Nanobody recognition of a DUF4258 domain-containing protein

The target was a DUF4258 domain-containing protein from a Chloroflexota bacterium, and the binder was a nanobody, numbered here sequentially along its chain. All structures and binding outcomes were computed predictions, not measurements.

Target sequence: MELDYSDHALFRMRRRLISAESVEAVVDAPGLRVPDRNDPTIERFFGRYSLDDDRVLRVAVNTTASPWRIVTVFFDHRMRGRL

Starting nanobody: EVQLVESGGGLVQPGGSLRLSCAASGRTFDNYVMAWFRQAPGQEREFVAGIISVLDIDLYADSVRGRFTNSRDNSKNTLYLQMNSLRAEDTAVYYCAALRIGGGRSVLLSGSYAYWGQGTLVTVSS

The two are predicted to dock like this:
């Protein structure tokens, strides 16, 4: 899957040591997809960071762009252990 | 298994208000997306409103934003839909639905939801 990354997303990924492979895995096979409340071009993708880690990544994706654009990424503590 | 029972539908004039209720069984709210869908004659079920309690997220279709308010009472395991400023195009059967977190892909699609109530009819007419 080819994805475009915003500068903001790359900054957060570098700071939080989040790999592009993990982001791509969540976007490809999410546990849950939720539209953004305010921006209809953005959908939030939730998925486990890895099979051995119960942390959940929250990935904001502009699905109207080609390729899809990763807007931001972070761990969502409320979802931990739920996916 | 989750059981859902809707109530509160009826006949109301344009501009009026109704409050729908959805009584749910089991451990429903923390592990589920709870949503309202509606279906007008000859149409597909469409997403109206949703609550993802674990994320403190409320979602609304653009057609109802500002007029409808989704809420919950965890002590009664009940979901509510407050419908204000009703219009003729809001006429439909309204369904409560539940999606287990991790079990589906998109909260907007009716096909993602495994559990459905029987529906309650809302008619908005002069």
């Amino acid at each position: 899957m080819e994805l475009d990354y915003s500068d903001h997303a790359l900054f957060r990924m570098r700071r939080r040591l989040i790999s592009a492979e993990s982001v791509e895995a969540v976007v490809d096979a999410p546990g849950l997809r939720v539209p953004d409340r305010n921006d209809p071009t953005i959908e939030r993708f939730f998925g486990r960071y890895s099979l051995d880690d119960d942390r959940v990544l929250r990935v904001a994706v502009n699905t109207t762009a080609s390729p899809w654009r990763i807007v931001t990424v972070f761990f969502d503590h409320r979802m931990r252990g739920r996916l | 298994e989750v059981q859902l029972v809707e109530s509160g539908g009826g006949l109301v004039q344009p501009g009026g208000s109704l409050r729908l209720s959805c009584a749910a069984s089991g451990r429903t709210f923390d592990n589920y997306v709870m949503a309202w869908f509606r279906q007008a004659p000859g149409q597909e079920r469409e997403f109206v409103a949703g609550i993802i309690s674990v994320l403190d997220i409320d979602l609304y279709a653009d057609s109802v934003r500002g007029r409808f308010t989704n809420s919950r009472d965890n002590s009664k395991n009940t979901l509510y839909l407050q419908m204000n400023s009703l219009r003729a195009e809001d006429t439909a059967v309204y369904y409560c639905a539940a999606l287990r977190i991790g079990g589906g892909r998109s909260v907007l699609l009716s096909g993602s939801y495994a559990y459905w109530g029987q529906g309650t009819l809302v008619t908005v007419s002069s």

The site spanned the target's strand residues G31 to P35, E43, R44 and F46, helical R78 and M79, and loop residues including R37, D76, R82 and L83. The nanobody approached it with all its binding loops, CDR1, CDR2 and CDR3. The starting sequence served as the first working design, and each variant was made from the working design of the moment and compared with it.

1. I52T+V54D altered CDR2, where I52 had rested against target V34, and V54 against target R78 and R82. The variant underperformed in silico and was dropped. Its binding position could not be modeled reliably. Both swaps made nonpolar contacts polar, a plausible cost, but their effects could not be separated.

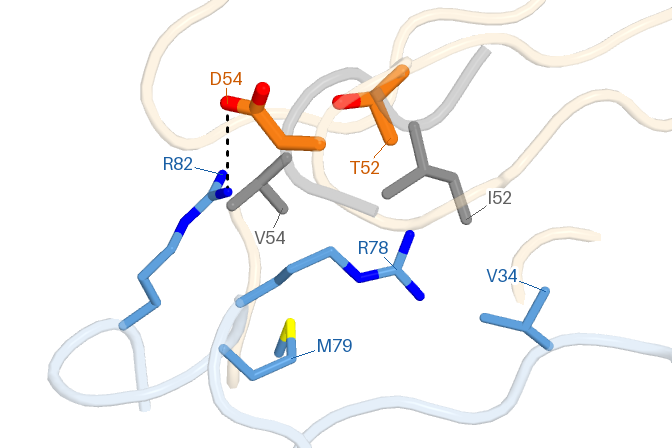
I52T+V54D with target V34, R78, M79 and R82; in close-ups the old side chain is gray, the new one orange and the target's residues blue. Dashes in these pictures mark polar contacts in a single prediction; the text follows the consensus of the predictions, so the two can differ.

2. L108Y replaced a CDR3 leucine that lay against target P35. In silico, the tyrosine underperformed. No dependable complex emerged, so a poor fit for the larger ring remained conjecture.

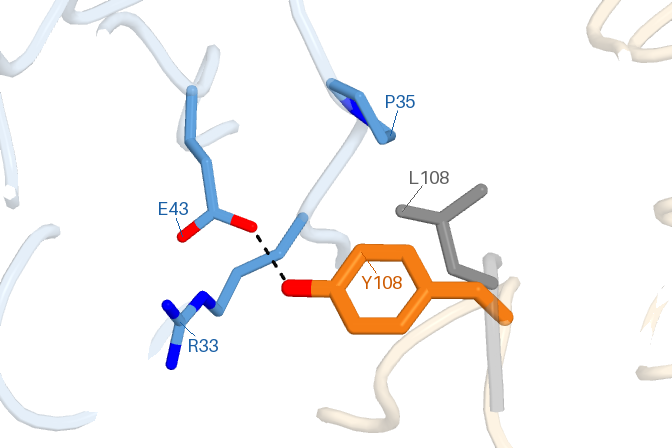
L108Y with target R33, P35 and E43.

3. I57D+D58T changed CDR2 residues that had only grazed target R44 and R37, respectively. The pair outperformed the working design in silico and was carried forward. D57 formed salt bridges with both arginines while T58 stayed marginal, and packing loosened between binder L59 and target V34 and between binder V107 and target P35. A better placed negative charge was a likely reason, though neither swap was tried alone.

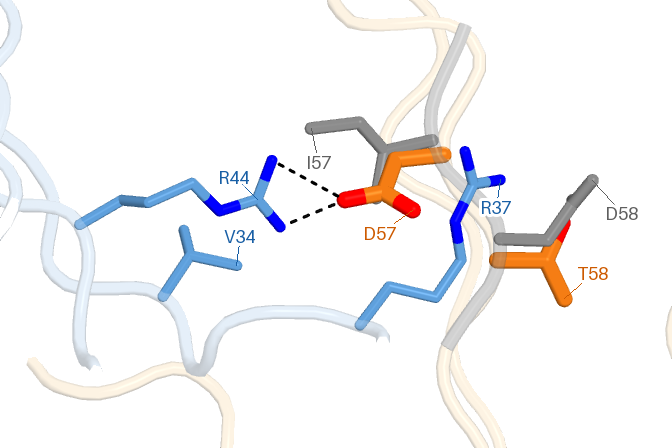
I57D+D58T with target V34, R37 and R44.

4. L55R replaced a CDR2 leucine that nestled against target F46 and M79 and made a backbone hydrogen bond to target R78. The variant underperformed in silico. Arginine kept those contacts and added a salt bridge to target D76, but brought its charge close to target R44 and R58. Repulsion probably outweighed the new pairing.

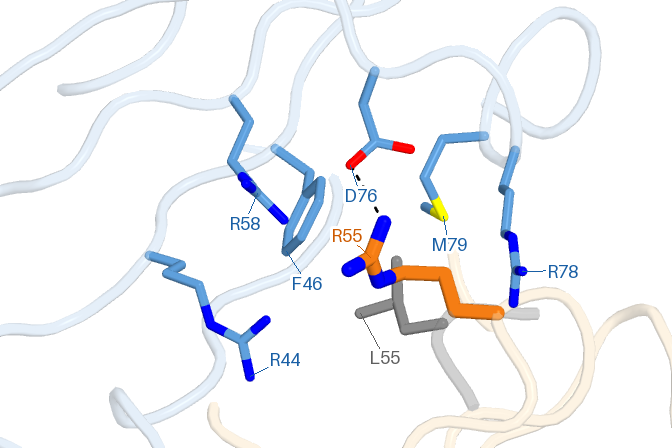
L55R with target R44, F46, R58, D76, R78 and M79.

5. L59Y enlarged a CDR2 residue that by then merely brushed target V34, P35, R37 and R44. This swap underperformed in silico. The tyrosine settled against V34 and P35 and hydrogen-bonded to R44, while binder V54 lost contact with target M79. The local gains did not explain the result, unless the ring had shifted the loop.

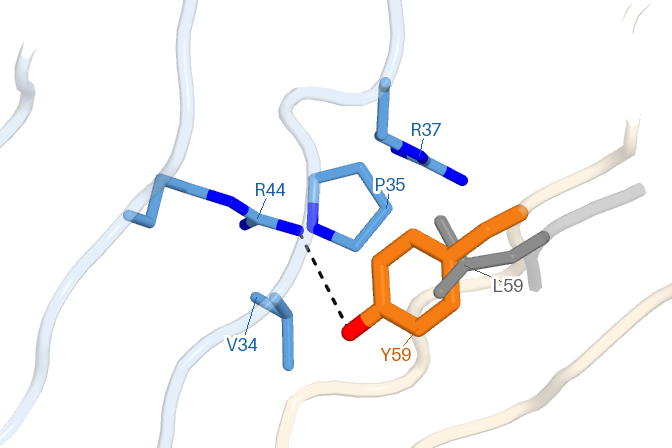
L59Y with target V34, P35, R37 and R44.

6. L55V shortened the side chain lying against target F46 and M79. Valine underperformed leucine in silico, and the model gave no trustworthy placement. Shorter and branched nearer the backbone, it may have failed to reach that nonpolar surface.

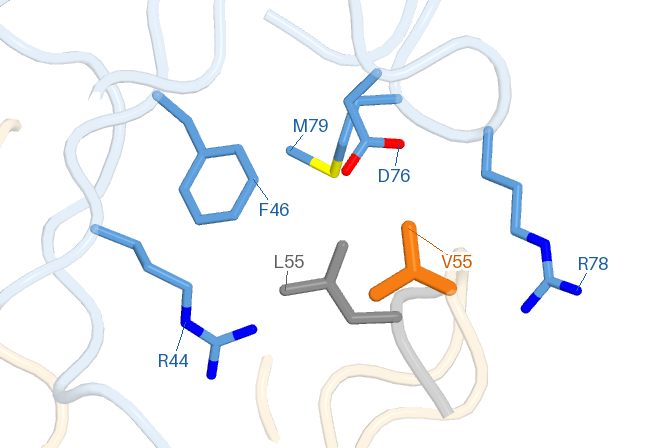
L55V with target R44, F46, D76, R78 and M79.

7. L59Y+R105K combined the tyrosine, in place of the lightly engaged L59, with a swap in CDR3, where R105 skimmed target G31, L32 and R33. The combination underperformed in silico. Y59 again met target V34 and P35, binder V54 again lost target M79, and K105 only grazed target R33. Lysine did not rescue the tyrosine, and its own effect was unresolved.

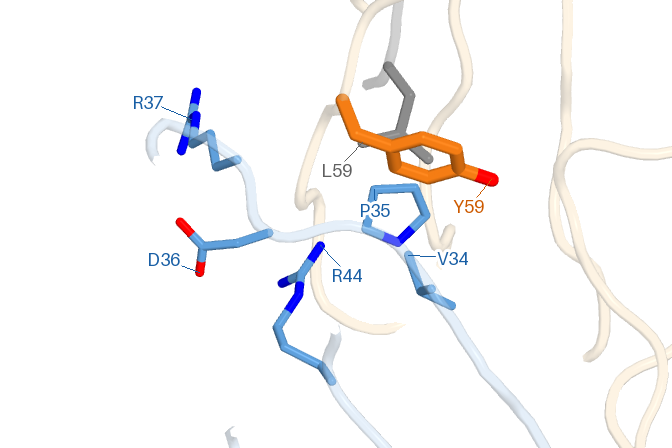
L59Y with target V34, P35, D36, R37 and R44.

8. L55K put a flexible, positive side chain where leucine met target F46 and M79. It underperformed in silico by a wide margin. No reliable arrangement was found, but a charge on a nonpolar patch bordered by target arginines was a plausible liability.

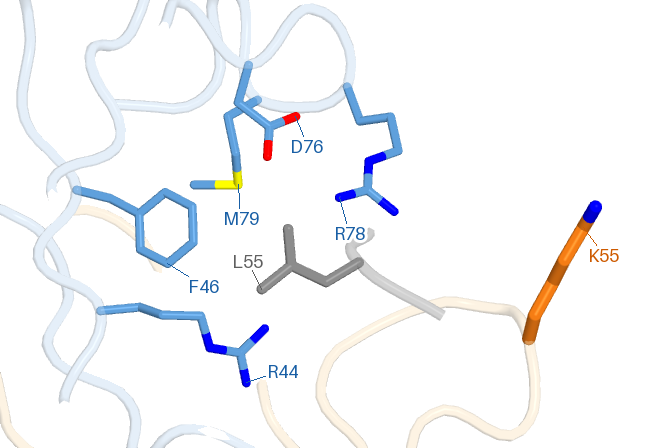
L55K, with the variant laid onto the earlier design's pose, beside target R44, F46, D76, R78 and M79.

9. R105G removed the CDR3 side chain at a position only loosely in touch with target G31, L32 and R33. Glycine outperformed arginine in silico, and this variant became the working design. The backbone hydrogen bond from position 105 to the backbone of target R33, present at the start, returned, as did binder V107's contact with target P35. Greater flexibility, or one less positive charge near an arginine-rich surface, may have let the loop settle along the strand.

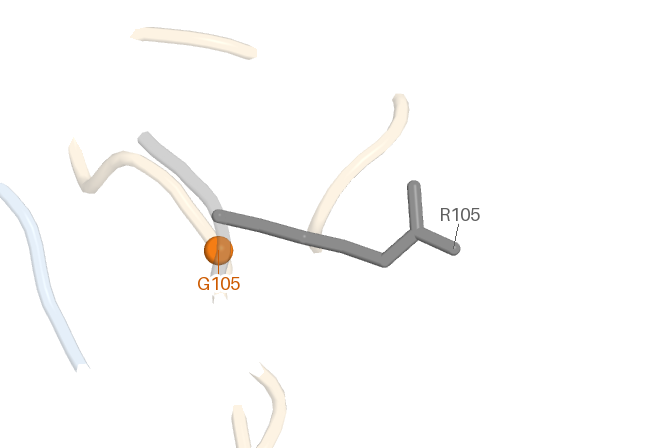
R105G, with no target residue close enough to be drawn.

10. D57I+I101L exchanged the aspartate paired with target R37 and R44, and a CDR3 isoleucine at the fringe of target M79, R82 and L83. The variant performed about the same in silico and was not kept. I57 only brushed target R44, and L101 remained peripheral. Either the salt bridges were dispensable in this background or the second swap offset their loss.

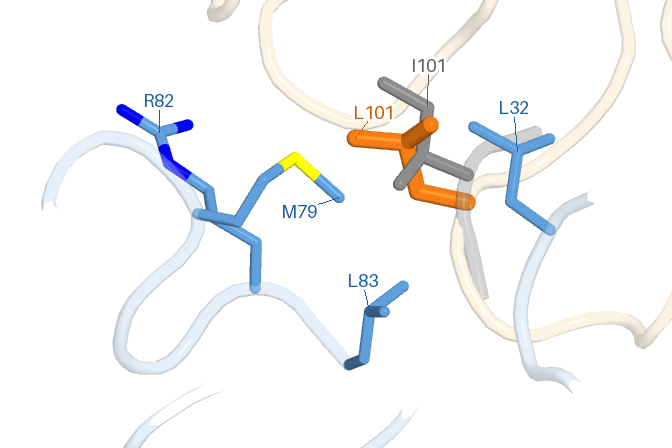
I101L with target L32, M79, R82 and L83.

11. N31D+L55G changed a CDR1 asparagine that grazed target R82, together with the leucine against target F46 and M79. In silico, the pair underperformed. D31 remained marginal, and G55 retained only a faint contact with target R78. The uncovered nonpolar patch was the likelier cause, though this variant alone could not establish it.

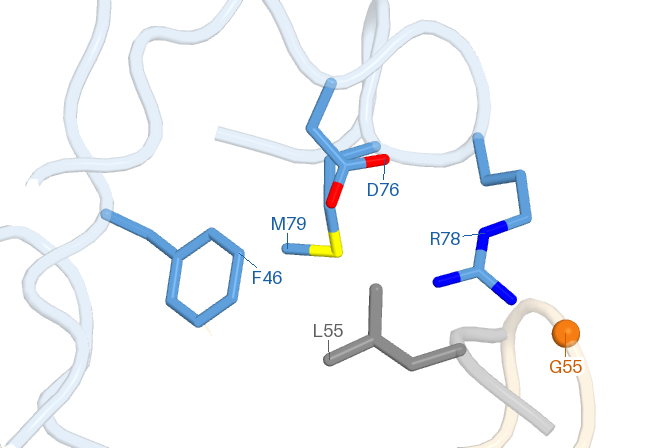
L55G with target F46, D76, R78 and M79.

12. V107E+L108W altered the CDR3 residues covering target P35; V107 also touched target V34 and hydrogen-bonded to the backbone of target R33. The variant underperformed severely in silico. E107 kept the backbone bond and V34 but lost P35, while W108 spread over target R33, V34, P35 and E43. A charge on the nonpolar strand face or excess bulk could have been responsible, and the broader contact did not compensate.

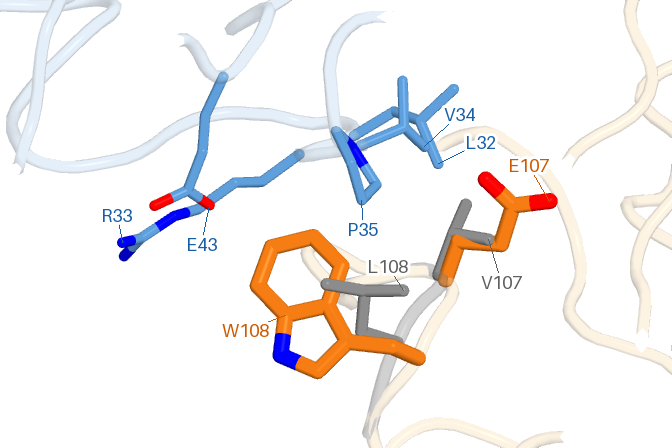
V107E+L108W with target L32, R33, V34, P35 and E43.

13. L55E introduced a negative charge where leucine contacted target F46, M79 and the R78 region. Glutamate underperformed in silico. It formed salt bridges with target R44 and R58, but sat near the like-charged target D76 and gave up leucine's packing and backbone bond. With both signs of charge nearby, this spot seemed to suit a neutral side chain.

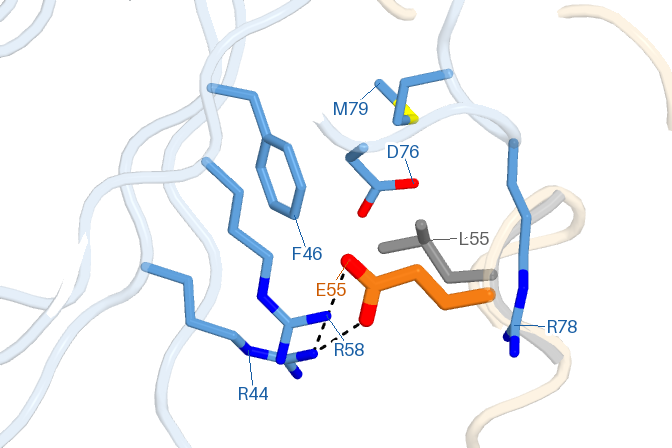
L55E with target R44, F46, R58, D76, R78 and M79.

14. N31D was tried alone, at the position lightly touching target R82. It made no appreciable difference in silico and was set aside. D31 formed a salt bridge with R82, perhaps too exposed to water to add much. This pointed to L55G as the harmful swap in variant 11.

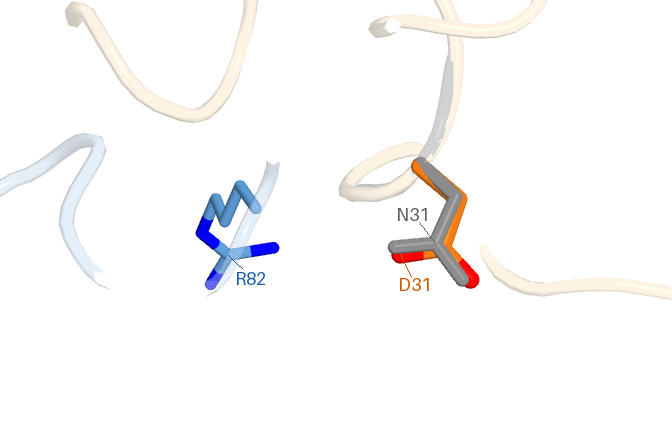
N31D with target R82.

15. D30L replaced a CDR1 residue that made a backbone hydrogen bond to target R82. The variant ran level with the working design in silico and was not adopted. Leucine leaned against R82 instead, and binder I101 gained contact with target L32, apparently an even trade.

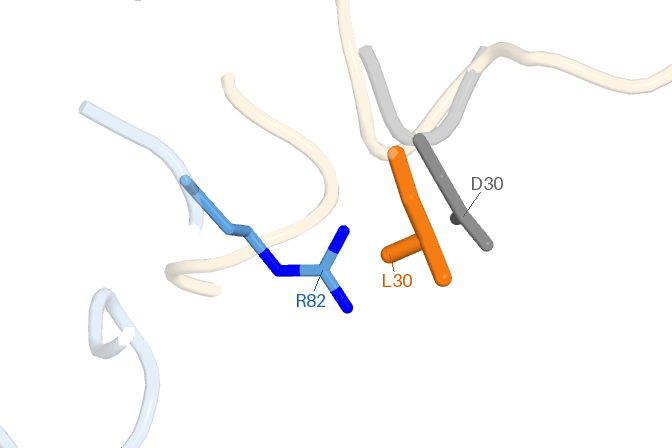
D30L with target R82.

16. V33L lengthened a binder CDR1 side chain that just reached target L32. The longer residue underperformed in silico. It held no consistent contact with the target, suggesting that leucine fitted the nanobody's own surface differently instead of extending across the gap.

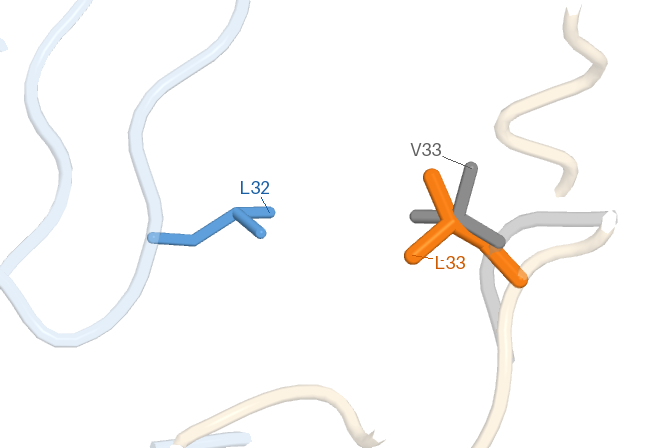
V33L with target L32.

17. I101F placed an aromatic ring in CDR3, where isoleucine had only skirted target M79, R82 and L83. It outperformed the working design in silico and was retained. F101 lay against target L32, M79 and R82, and binder V33 and L99 also closed onto target L32, although binder V54 lost target M79. The ring probably filled a space that isoleucine, and leucine in variant 10, had left open.

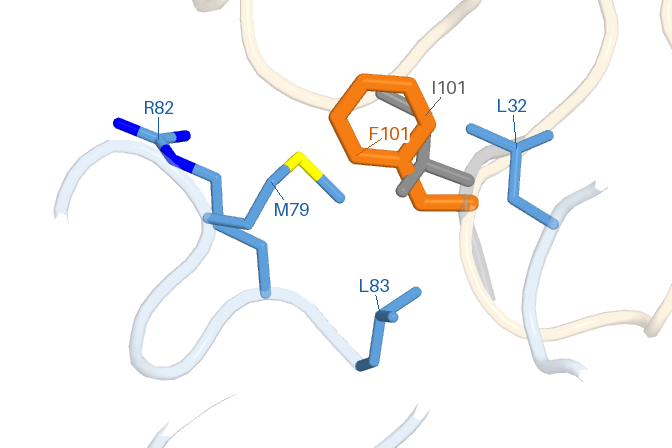
I101F with target L32, M79, R82 and L83.

18. G103A added a methyl group to a CDR3 glycine at the edge of target G31. Performance in silico was essentially unchanged, and glycine stayed. Alanine was equally peripheral, and binder V107 lost contact with target P35. The methyl seemed tolerated but found nothing to engage.

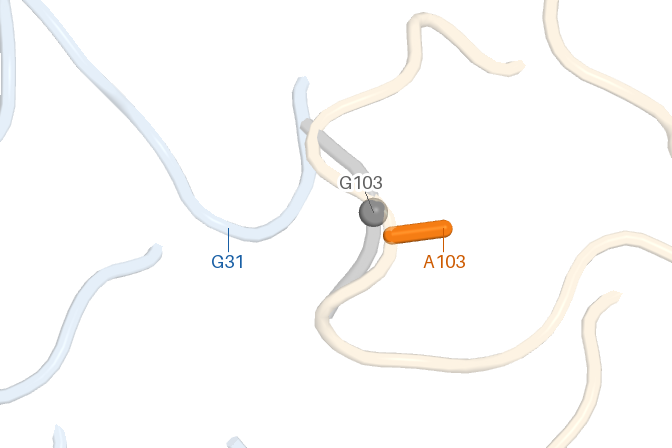
G103A with target G31.

19. L55F enlarged the leucine that then contacted target F46, R78 and M79 and made the backbone bond to R78. Phenylalanine underperformed in silico. It kept the packing and reached target D76, but the hydrogen bond disappeared. The ring may have displaced the backbone, suggesting that shape mattered as well as nonpolar character.

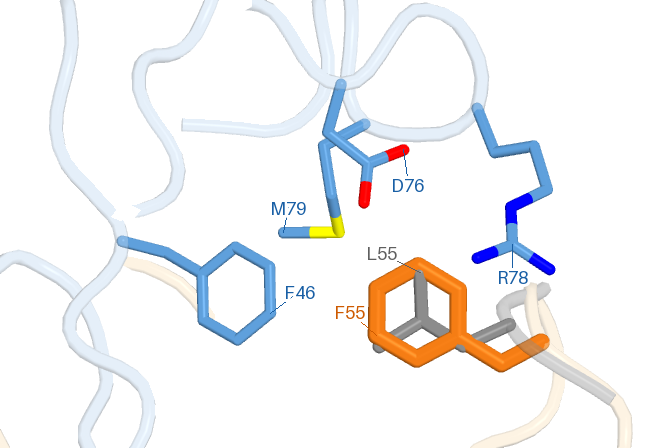
L55F with target F46, D76, R78 and M79.

The best design was variant 17, carrying I57D+D58T+R105G+I101F. It far outperformed the starting nanobody in silico, although its modeled interface was only moderately certain.

Final nanobody: EVQLVESGGGLVQPGGSLRLSCAASGRTFDNYVMAWFRQAPGQEREFVAGIISVLDDTLYADSVRGRFTNSRDNSKNTLYLQMNSLRAEDTAVYYCAALRFGGGGSVLLSGSYAYWGQGTLVTVSS

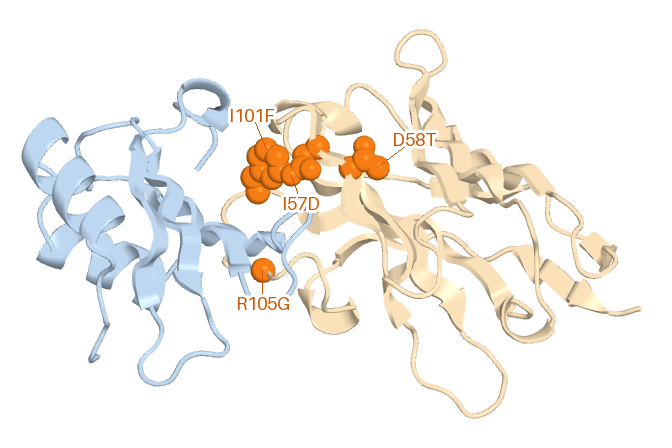
The final complex, with the target pale blue, the binder pale orange and the side chains that differ from the start as orange spheres.

The predictions favored a binder that paired its backbone with the target's strand and covered the neighboring nonpolar surface with closely fitted side chains. In CDR3, binder G102 and G104 bonded to the backbone of target G31, and binder G105 and V107 to that of target R33, with glycine preferred to arginine at 105. Phenylalanine at binder position 101 bridged target L32, M79 and R82, and leucine at 55 surpassed every alternative tried against target F46, R78 and M79. Medium-sized aliphatic residues were favored at binder positions 33, 59 and 108, and were retained at 52, 54 and 107, where replacements came only in pairs.

Charge was better suited to the rim. Binder D57 paired with target R44, though its separate value was uncertain, and the swaps at binder positions 30 and 31 changed little. The predictions argued against either charge, or a smaller or larger side chain, at 55, and against aromatic rings at 59 and 108, even where such swaps added contacts.